# A nanobody against a PadR-family regulator

The nanobody covers a surface of the *Amycolatopsis* PadR N-terminal domain-containing transcription regulator that has two characters. One part is a stretch of strands with exposed tyrosine and valine side chains, leading into a loop. The other is an acidic patch formed by a second loop and a helix.

Target sequence: MEISQLLKGVLDLAVLAVLRGEDGYGYDVLRRLRIAGLQEVGDASVYGTLRRLYKAGLLTSYVVPSEEGPHRKYYSLNEPGRQRLEESGQTWRTFATTMNSLLGEAA

Starting nanobody: QLQLVESGGGLVQAGGSLRLSCTASGRGDLIGWFRQGPGKEREFVALINTASGKIYYADSVKGRFTISRDNAKNTLYLQMNSLKSEDTAVYYCAALRRRRGTGALRAYWGKGTRVTVSS

Backbone model:
């Protein structure tokens, strides 16, 4: 099973988790996901996820001028987004515990 | 924790003026004002680069709004003249600090002050 198939089910959670630590613009979020070990995540998937989460009312955004390029749109986790992260995080922890149990000792 | 406190918002007739103030407990690499209108994303209004002194204005406010600061009082001002109904928004004082190693910014926000421009 390719890691990209696993990502389809959890990318929302991963993006929310990154933004819990710090606001970010699209490429910054992508970079932080890859540094965290999600090397297979693609640009379009991250940008699409950010737009979807924003439209769902889970993020706010703000636009900042750049000295050396186009203005950048930063995303910030709002209170509904923090709640979604907590709920989805709990669901993930339960799922991961079950999968680790089925696969044997904790990985 | 950087704290920012805005004041000066209110109801004003179109064509009128308001002056917003913000006191800050610390520094940023960029400091200034953002606003968020109904159903819109938060966008910068006016920002100062604290190292270079370069000032940025949103195109929609150029010639009408003036940002200034009093470094001795750690106070930031936004003079808003010739106000239009489109300027109705919550105005946020902000400090933006550059994160090490990425060039990305971390934003610190005030609670916001509401400006309503009536026709």
């Amino acid at each position: 099973m390719e890691i990209s198939q696993l990502l389809k089910g959890v990318l929302d959670l991963a993006v929310l988790a990154v933004l819990r630590g710090e606001d970010g613009y699209g490429y910054d979020v992508l970079r932080r996901l890859r540094i965290a070990g999600l090397q297979e995540v693609g640009d379009a998937s991250v940008y699409g996820t950010l737009r979807r989460l924003y439209k769902a009312g889970l993020l706010t955004s703000y636009v900042v001028p750049s000295e050396e390029g186009p203005h950048r749109k930063y995303y910030s986790l709002n209170e509904p987004g923090r709640q979604r992260l907590e709920e989805s995080g709990q669901t993930w922890r339960t799922f991961a515990t079950t999968m680790n149990s089925l696969l044997g000792e904790a990985a | 924790q950087l704290q920012l406190v805005e004041s000066g918002g209110g109801l004003v007739q179109a064509g009128g003026s308001l002056r917003l103030s913000c006191t800050a407990s610390g520094r940023g690499d960029l400091i200034g004002w953002f606003r968020q209108g109904p159903g819109k994303e938060r966008e910068f209004v006016a920002l100062i680069n604290t190292a270079s002194g370069k000032i940025y204005y949103a195109d929609s406010v150029k010639g009408r709004f003036t940002i200034s600061r009093d470094n001795a009082k750690n106070t930031l001002y936004l003079q808003m003249n010739s106000l239009k109904s489109e300027d109705t928004a919550v105005y946020y004082c902000a400090a933006l600090r550059r994160r090490r190693g990425t060039g990305a910014l971390r934003a610190y926000w005030g609670k916001g002050t509401r400006v309503t421009v009536s026709s």

Residues are numbered sequentially along each chain, without an antibody scheme. All structures and outcomes here are model predictions, and none is an experimental measurement.

At the start, the binder's framework lies along target residues S61 to P65, while its third complementarity-determining region (CDR3) reaches target E22, D28 and Y74. Each mutant adds one substitution to the template, meaning the best design so far.

## 1. L105Y

Binder L105, in CDR3, meets target Y74 through a backbone hydrogen bond. Taken on its own, L105Y is predicted to favor binding, and the mutant becomes the template. Tyrosine keeps that bond and also rests against target V64 and Y74. Its ring probably covers nonpolar surface that leucine leaves unused.

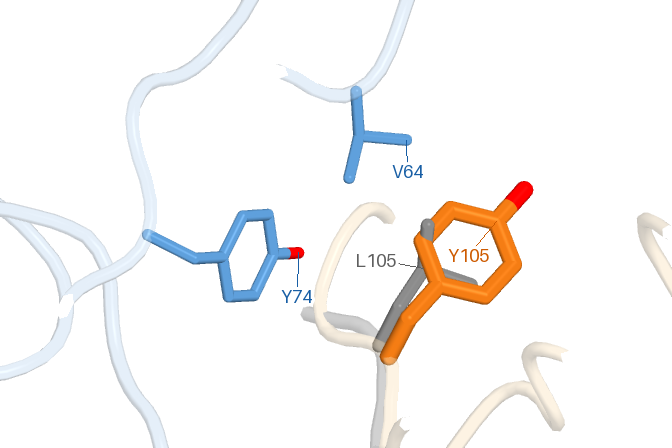
L105Y with target V64 and Y74, showing the old side chain in gray, the new one in orange and target residues in blue. Here and below, any dashes link polar atoms that lie close in one sampled model; the text goes by what most predictions agree on, which may be fewer bonds.

## 2. A104M

The neighboring binder residue, A104, only grazes target Y25 and Y74. Predicted affinity for A104M is compromised, so alanine stays. Methionine lies against target E22, Y25, D28 and Y74. Despite the added contact, it may strip water from the two carboxylates without offering them a polar partner.

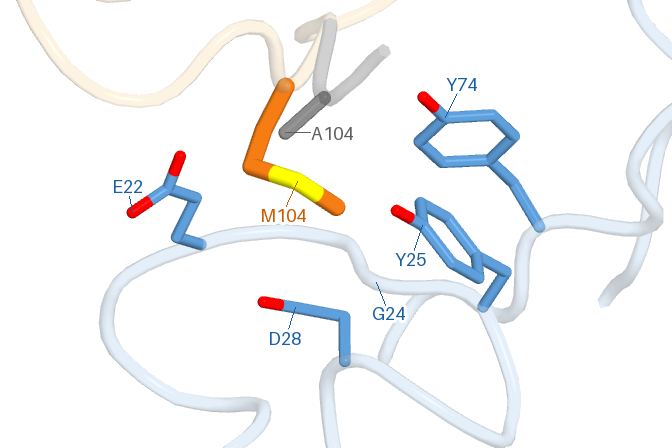
A104M with target E22, G24, Y25, D28 and Y74.

## 3. A104L

The same alanine, at the edge of target Y25 and Y74, now becomes leucine. For A104L, modelled binding is lower, and the template stands. Leucine contacts target Y25, D28 and Y74. Like methionine, it brings nonpolar bulk up to an aspartate, which suggests a shared penalty.

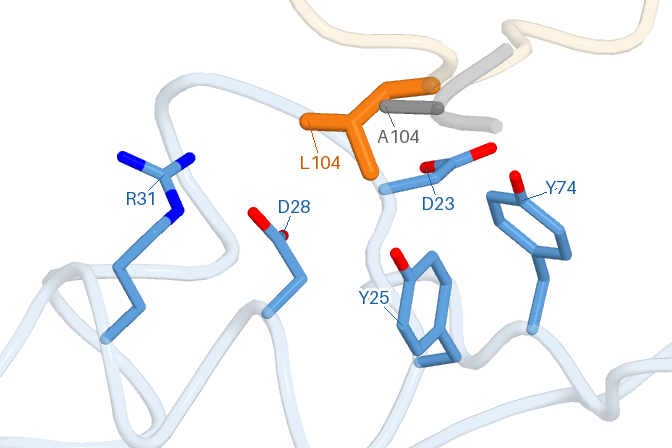
A104L with target D23, Y25, D28, R31 and Y74.

## 4. G103M

Binder G103, in CDR3, has only faint contact with target R72 and Y74. By itself, G103M appears binding-neutral in the prediction and is not kept. Methionine meets target Y25, and its backbone bonds to target Y74. Binder Y105 meanwhile gives up its own bond there and its contact with target V64, pairing with the backbone of target D23 instead. Gains and losses plausibly cancel.

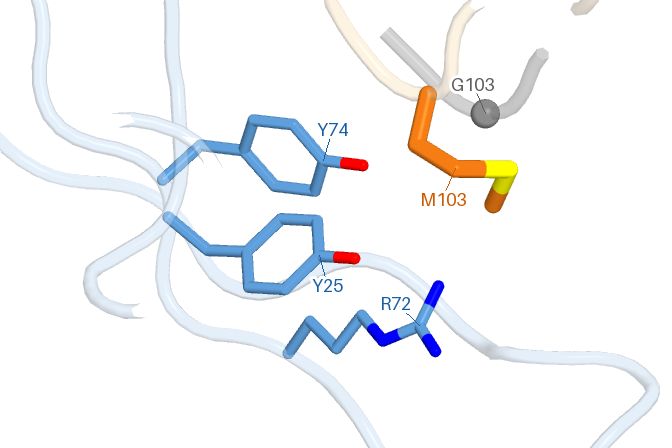
G103M with target Y25, R72 and Y74, with the old binder laid onto the new pose.

## 5. Y105W

Binder Y105 rests on target V64 and Y74, with a backbone hydrogen bond to the latter. Expected affinity for Y105W is reduced, so tyrosine remains. Tryptophan touches both residues but loses the bond, while binder T102 gains one to target E22. The larger ring may push the loop into a less comfortable position.

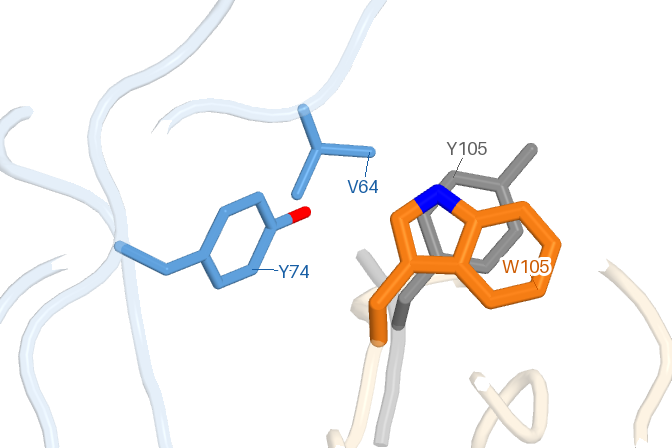
Y105W with target V64 and Y74.

## 6. L96I

Binder L96, at the base of CDR3, sits against target V64. For L96I, computed binding is lower, and leucine is retained. Isoleucine only skims target Y62 and V64, and the loop's backbone bonding shifts from target Y74 toward D23. The two side chains are isomers, so shape is the likely issue: isoleucine branches closer to the backbone.

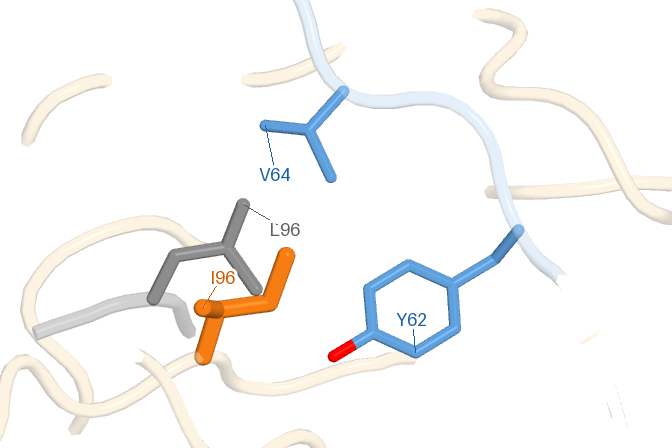
L96I with target Y62 and V64.

## 7. G28A

Binder G28, in CDR1, has no consistent contact with the target. In isolation, G28A is predicted to be binding-neutral and is not adopted. Alanine finds no lasting partner either, so the added methyl group seems to have nothing to act on.

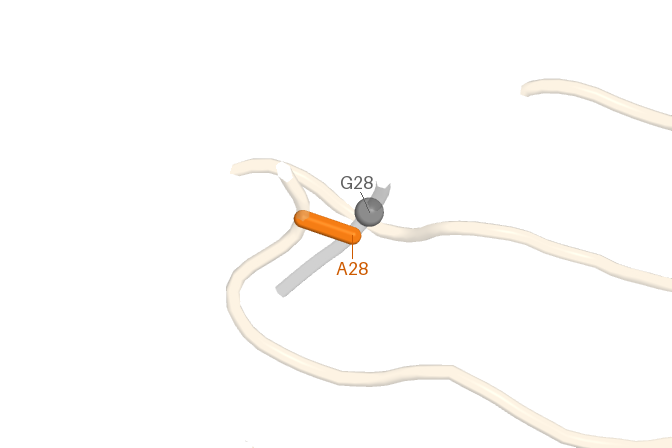
G28A, with no target residue close enough to be drawn.

## 8. A107F

Binder A107, late in CDR3, contacts target Y62. Predicted affinity for A107F is essentially unaltered, and the template stays. Phenylalanine spreads over target Y62, V64 and Y74. However, binder F34 loses target Y62, binder L96 loses target V64, and binder E41 trades its salt bridge to target K73 for contact with S61. The ring may mostly take over surface that its neighbors already cover.

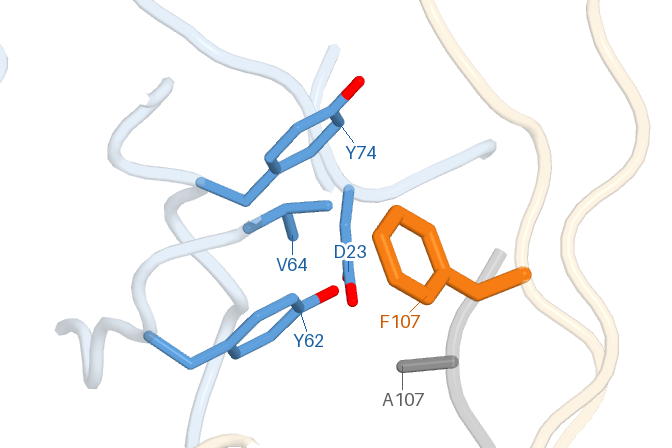
A107F with target D23, Y62, V64 and Y74.

## 9. L47Y

L47, in the binder's framework, leans on target P65. For L47Y, predicted binding is lower, so the mutant is set aside. Tyrosine keeps the proline contact and hydrogen-bonds to its backbone, while binder Y56 loses touch with that proline. Crowding is possible, but the contacts do not clearly explain the decline.

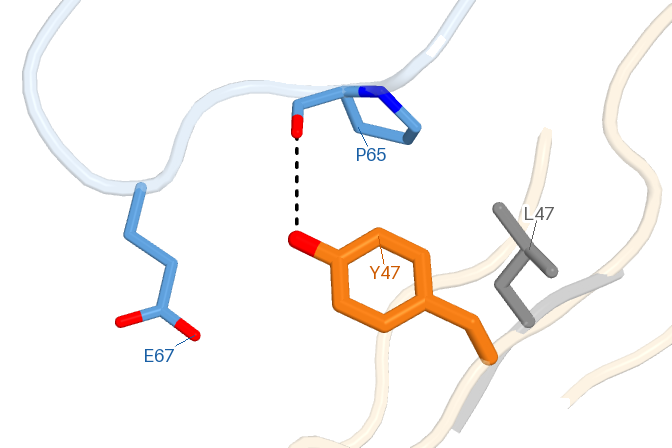
L47Y with target P65 and E67.

## 10. A104F

Binder A104, lightly touching target Y25 and Y74, now receives an aromatic ring. Taken alone, A104F is predicted to disfavor binding and is dropped. Phenylalanine reaches target V18, E22, D23, G24, D28, V29 and R32, while binder Y105 loses its contact with target V64 and its bond to Y74. As with methionine and leucine, covering a charged patch with a greasy group probably costs more than it returns.

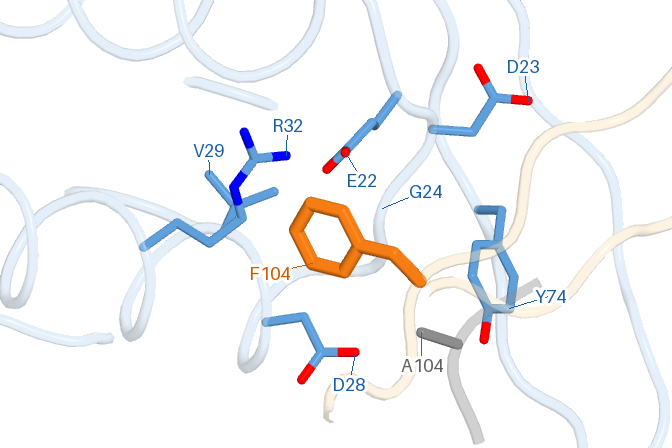
A104F with target E22, D23, G24, D28, V29, R32 and Y74.

## 11. L96R

Binder L96 makes a nonpolar contact with target V64. Predicted affinity for L96R is severely compromised, and leucine stays. The mutant cannot be placed reliably on the target, so its contacts are unknown. A reasonable guess is that a long, charged side chain is poorly tolerated at this hydrophobic spot.

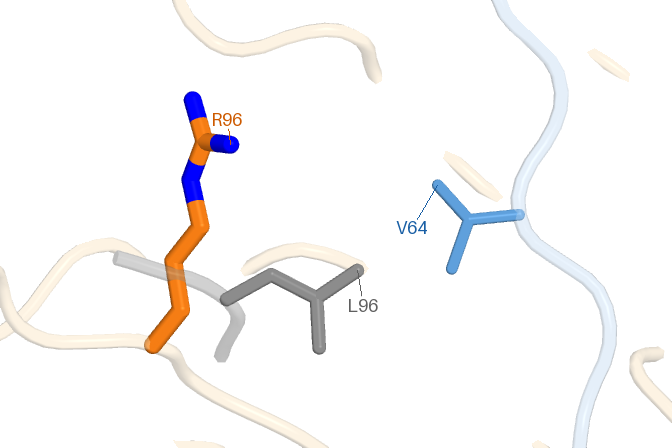
L96R with target V64.

## 12. T102E

Binder T102, midway along CDR3, just brushes target Y25. For T102E, modelled binding is steady, and threonine is kept. Glutamate makes the same marginal contact. The position probably faces mostly water, where a new charge matters little.

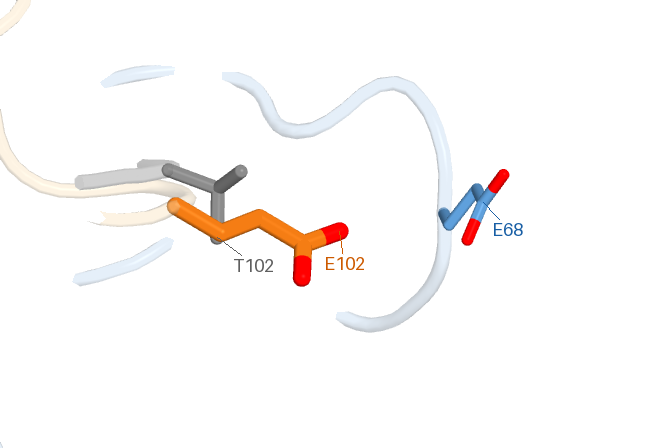
T102E with target E68.

## 13. A107L

Binder A107 offers target Y62 only a methyl group. On its own, A107L is predicted to favor binding, and it joins the template. Leucine spans target Y62 and Y74. As with phenylalanine, binder E41 moves from target K73 to S61 and binder F34 leaves target Y62; binder Y56 also leaves target P65. Leucine may be large enough to fill the space while crowding its neighbors less than a ring does.

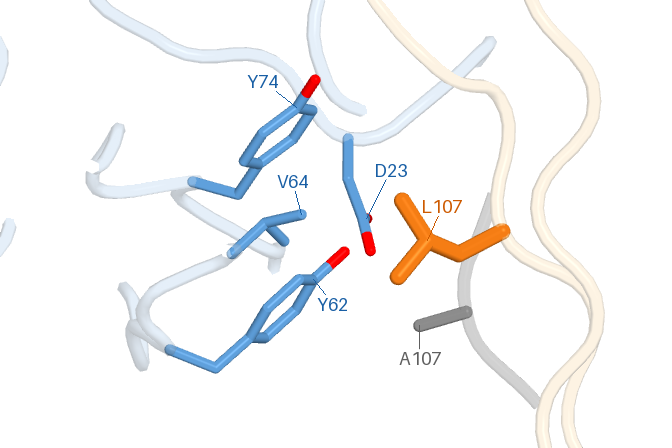
A107L with target D23, Y62, V64 and Y74.

## 14. R99A

Binder R99, in CDR3, forms salt bridges with target E22 and D28 but also lies near the positive target R32. Computed affinity for R99A is weakened, so arginine remains. Alanine makes no stable contact, although binder Y56 regains target P65. The salt bridges apparently outweigh any repulsion between the arginines.

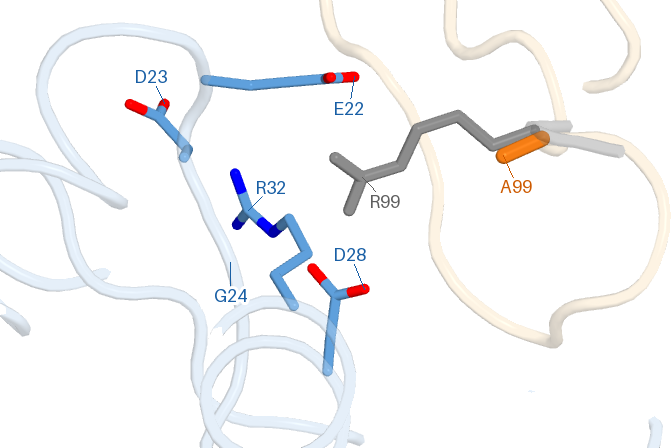
R99A with target E22, D23, G24, D28 and R32.

## 15. L30R

Binder L30, in CDR1, scarcely reaches target E67. For L30R, predicted binding is higher, and the mutant becomes the template. Arginine lies along target E67, forms a salt bridge with it and hydrogen-bonds to the backbone of target P65. Binder N49 also settles against E67, while binder G103 loses a backbone bond to target R72. The gain likely comes from giving the glutamate a complementary charge.

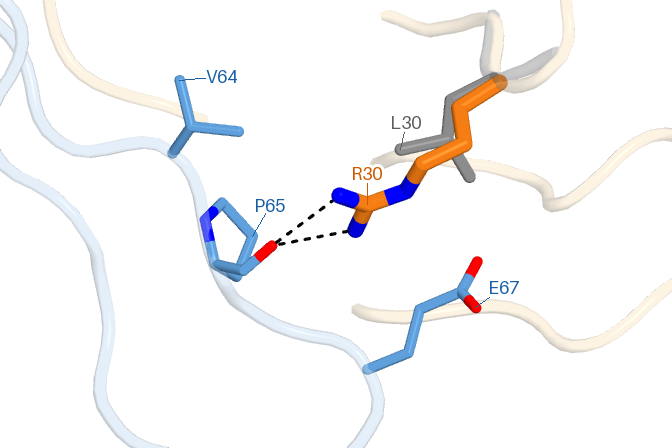
L30R with target V64, P65 and E67.

## 16. L96W

In this template, binder L96 touches target V64 only lightly. Taken on its own, L96W is predicted to disfavor binding strongly and is discarded. Tryptophan does press on target V64, as does binder F34, but binder R30 loses its salt bridge to target E67 and binder Y105 its bond to target Y74. A bulky ring here seems to disturb both sides of the interface.

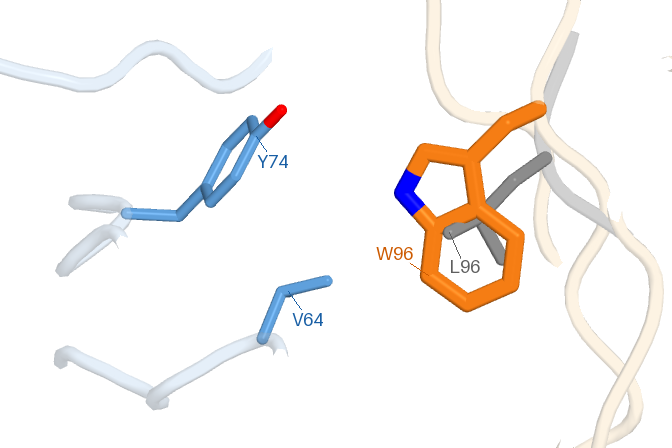
L96W with target V64 and Y74.

## 17. G28A

Binder G28 still lacks a regular target partner, now with arginine two positions away. Expected affinity for G28A is again about unaltered, and glycine stays. Alanine remains out of steady contact, consistent with a position outside the interface in both templates.

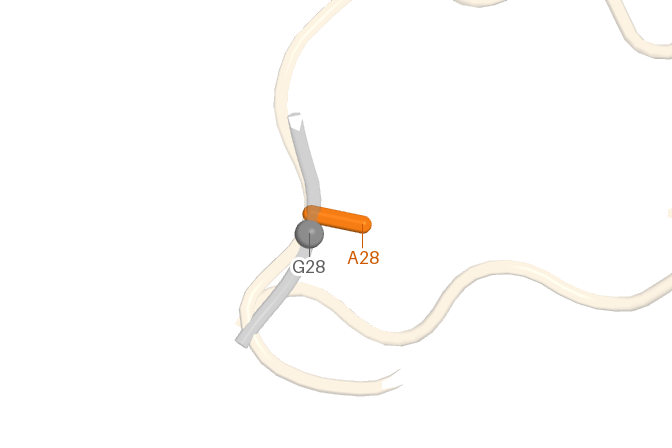
G28A in the later template, with no target residue near enough to be drawn.

## 18. Y56N

Binder Y56, at the end of CDR2, now rests against target E67. For Y56N, predicted binding is steady, so the template is unchanged. The shorter asparagine hardly reaches that glutamate. The ring's contact therefore seems to contribute little in this setting.

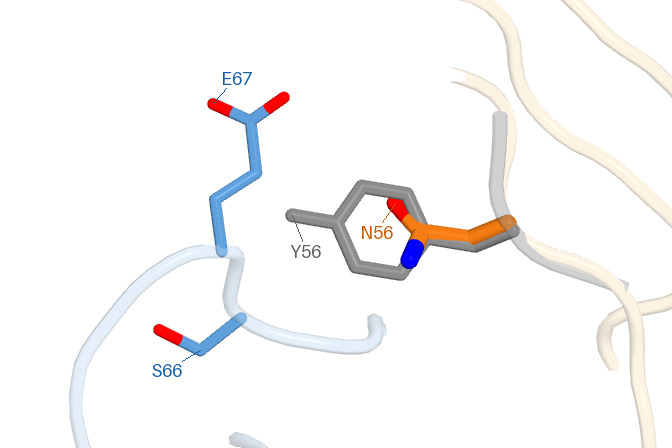
Y56N with target S66 and E67.

## The resulting design

The best design carries L30R, L105Y and A107L. It is predicted to bind far better than the starting nanobody, with moderate confidence in the modelled interface.

Final nanobody: QLQLVESGGGLVQAGGSLRLSCTASGRGDRIGWFRQGPGKEREFVALINTASGKIYYADSVKGRFTISRDNAKNTLYLQMNSLKSEDTAVYYCAALRRRRGTGAYRLYWGKGTRVTVSS

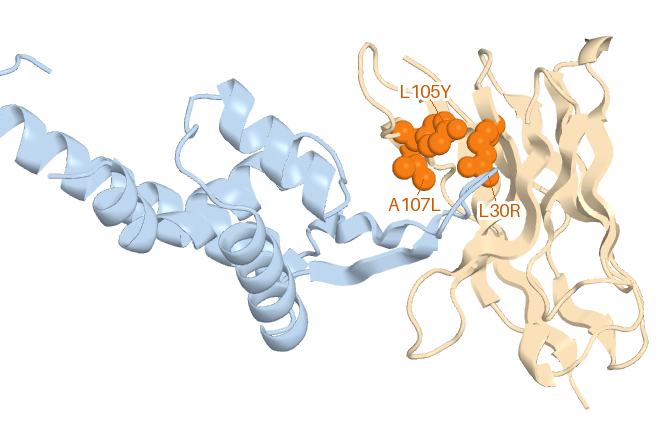
The final complex, with the target in pale blue, the binder in pale orange and the side chains that differ from the start as orange spheres.

## What this target wants from a binder

Over target Y62, V64 and Y74, the predictions favor nonpolar or aromatic side chains of matched size: tyrosine at binder position 105 and leucine at 107 and 96. Position 96 is especially sensitive, since isoleucine fares worse and arginine and tryptophan far worse. Binder W109 adds contact with target Y62, and binder F44 and L47 cover target P65, though W109 and F44 are untested.

At the acidic sites on either side, the predictions favor arginine, with binder R99 facing target E22 and D28 and binder R30 facing target E67. The substitutions tried at binder positions 28, 56, 102 and 103 make little difference.

The predictions argue against large hydrophobic residues at binder position 104, where alanine does best among those tried, and against tryptophan at 105 or tyrosine at 47. On this surface, added contact appears to help only when its chemistry suits the target and it leaves room for its neighbors.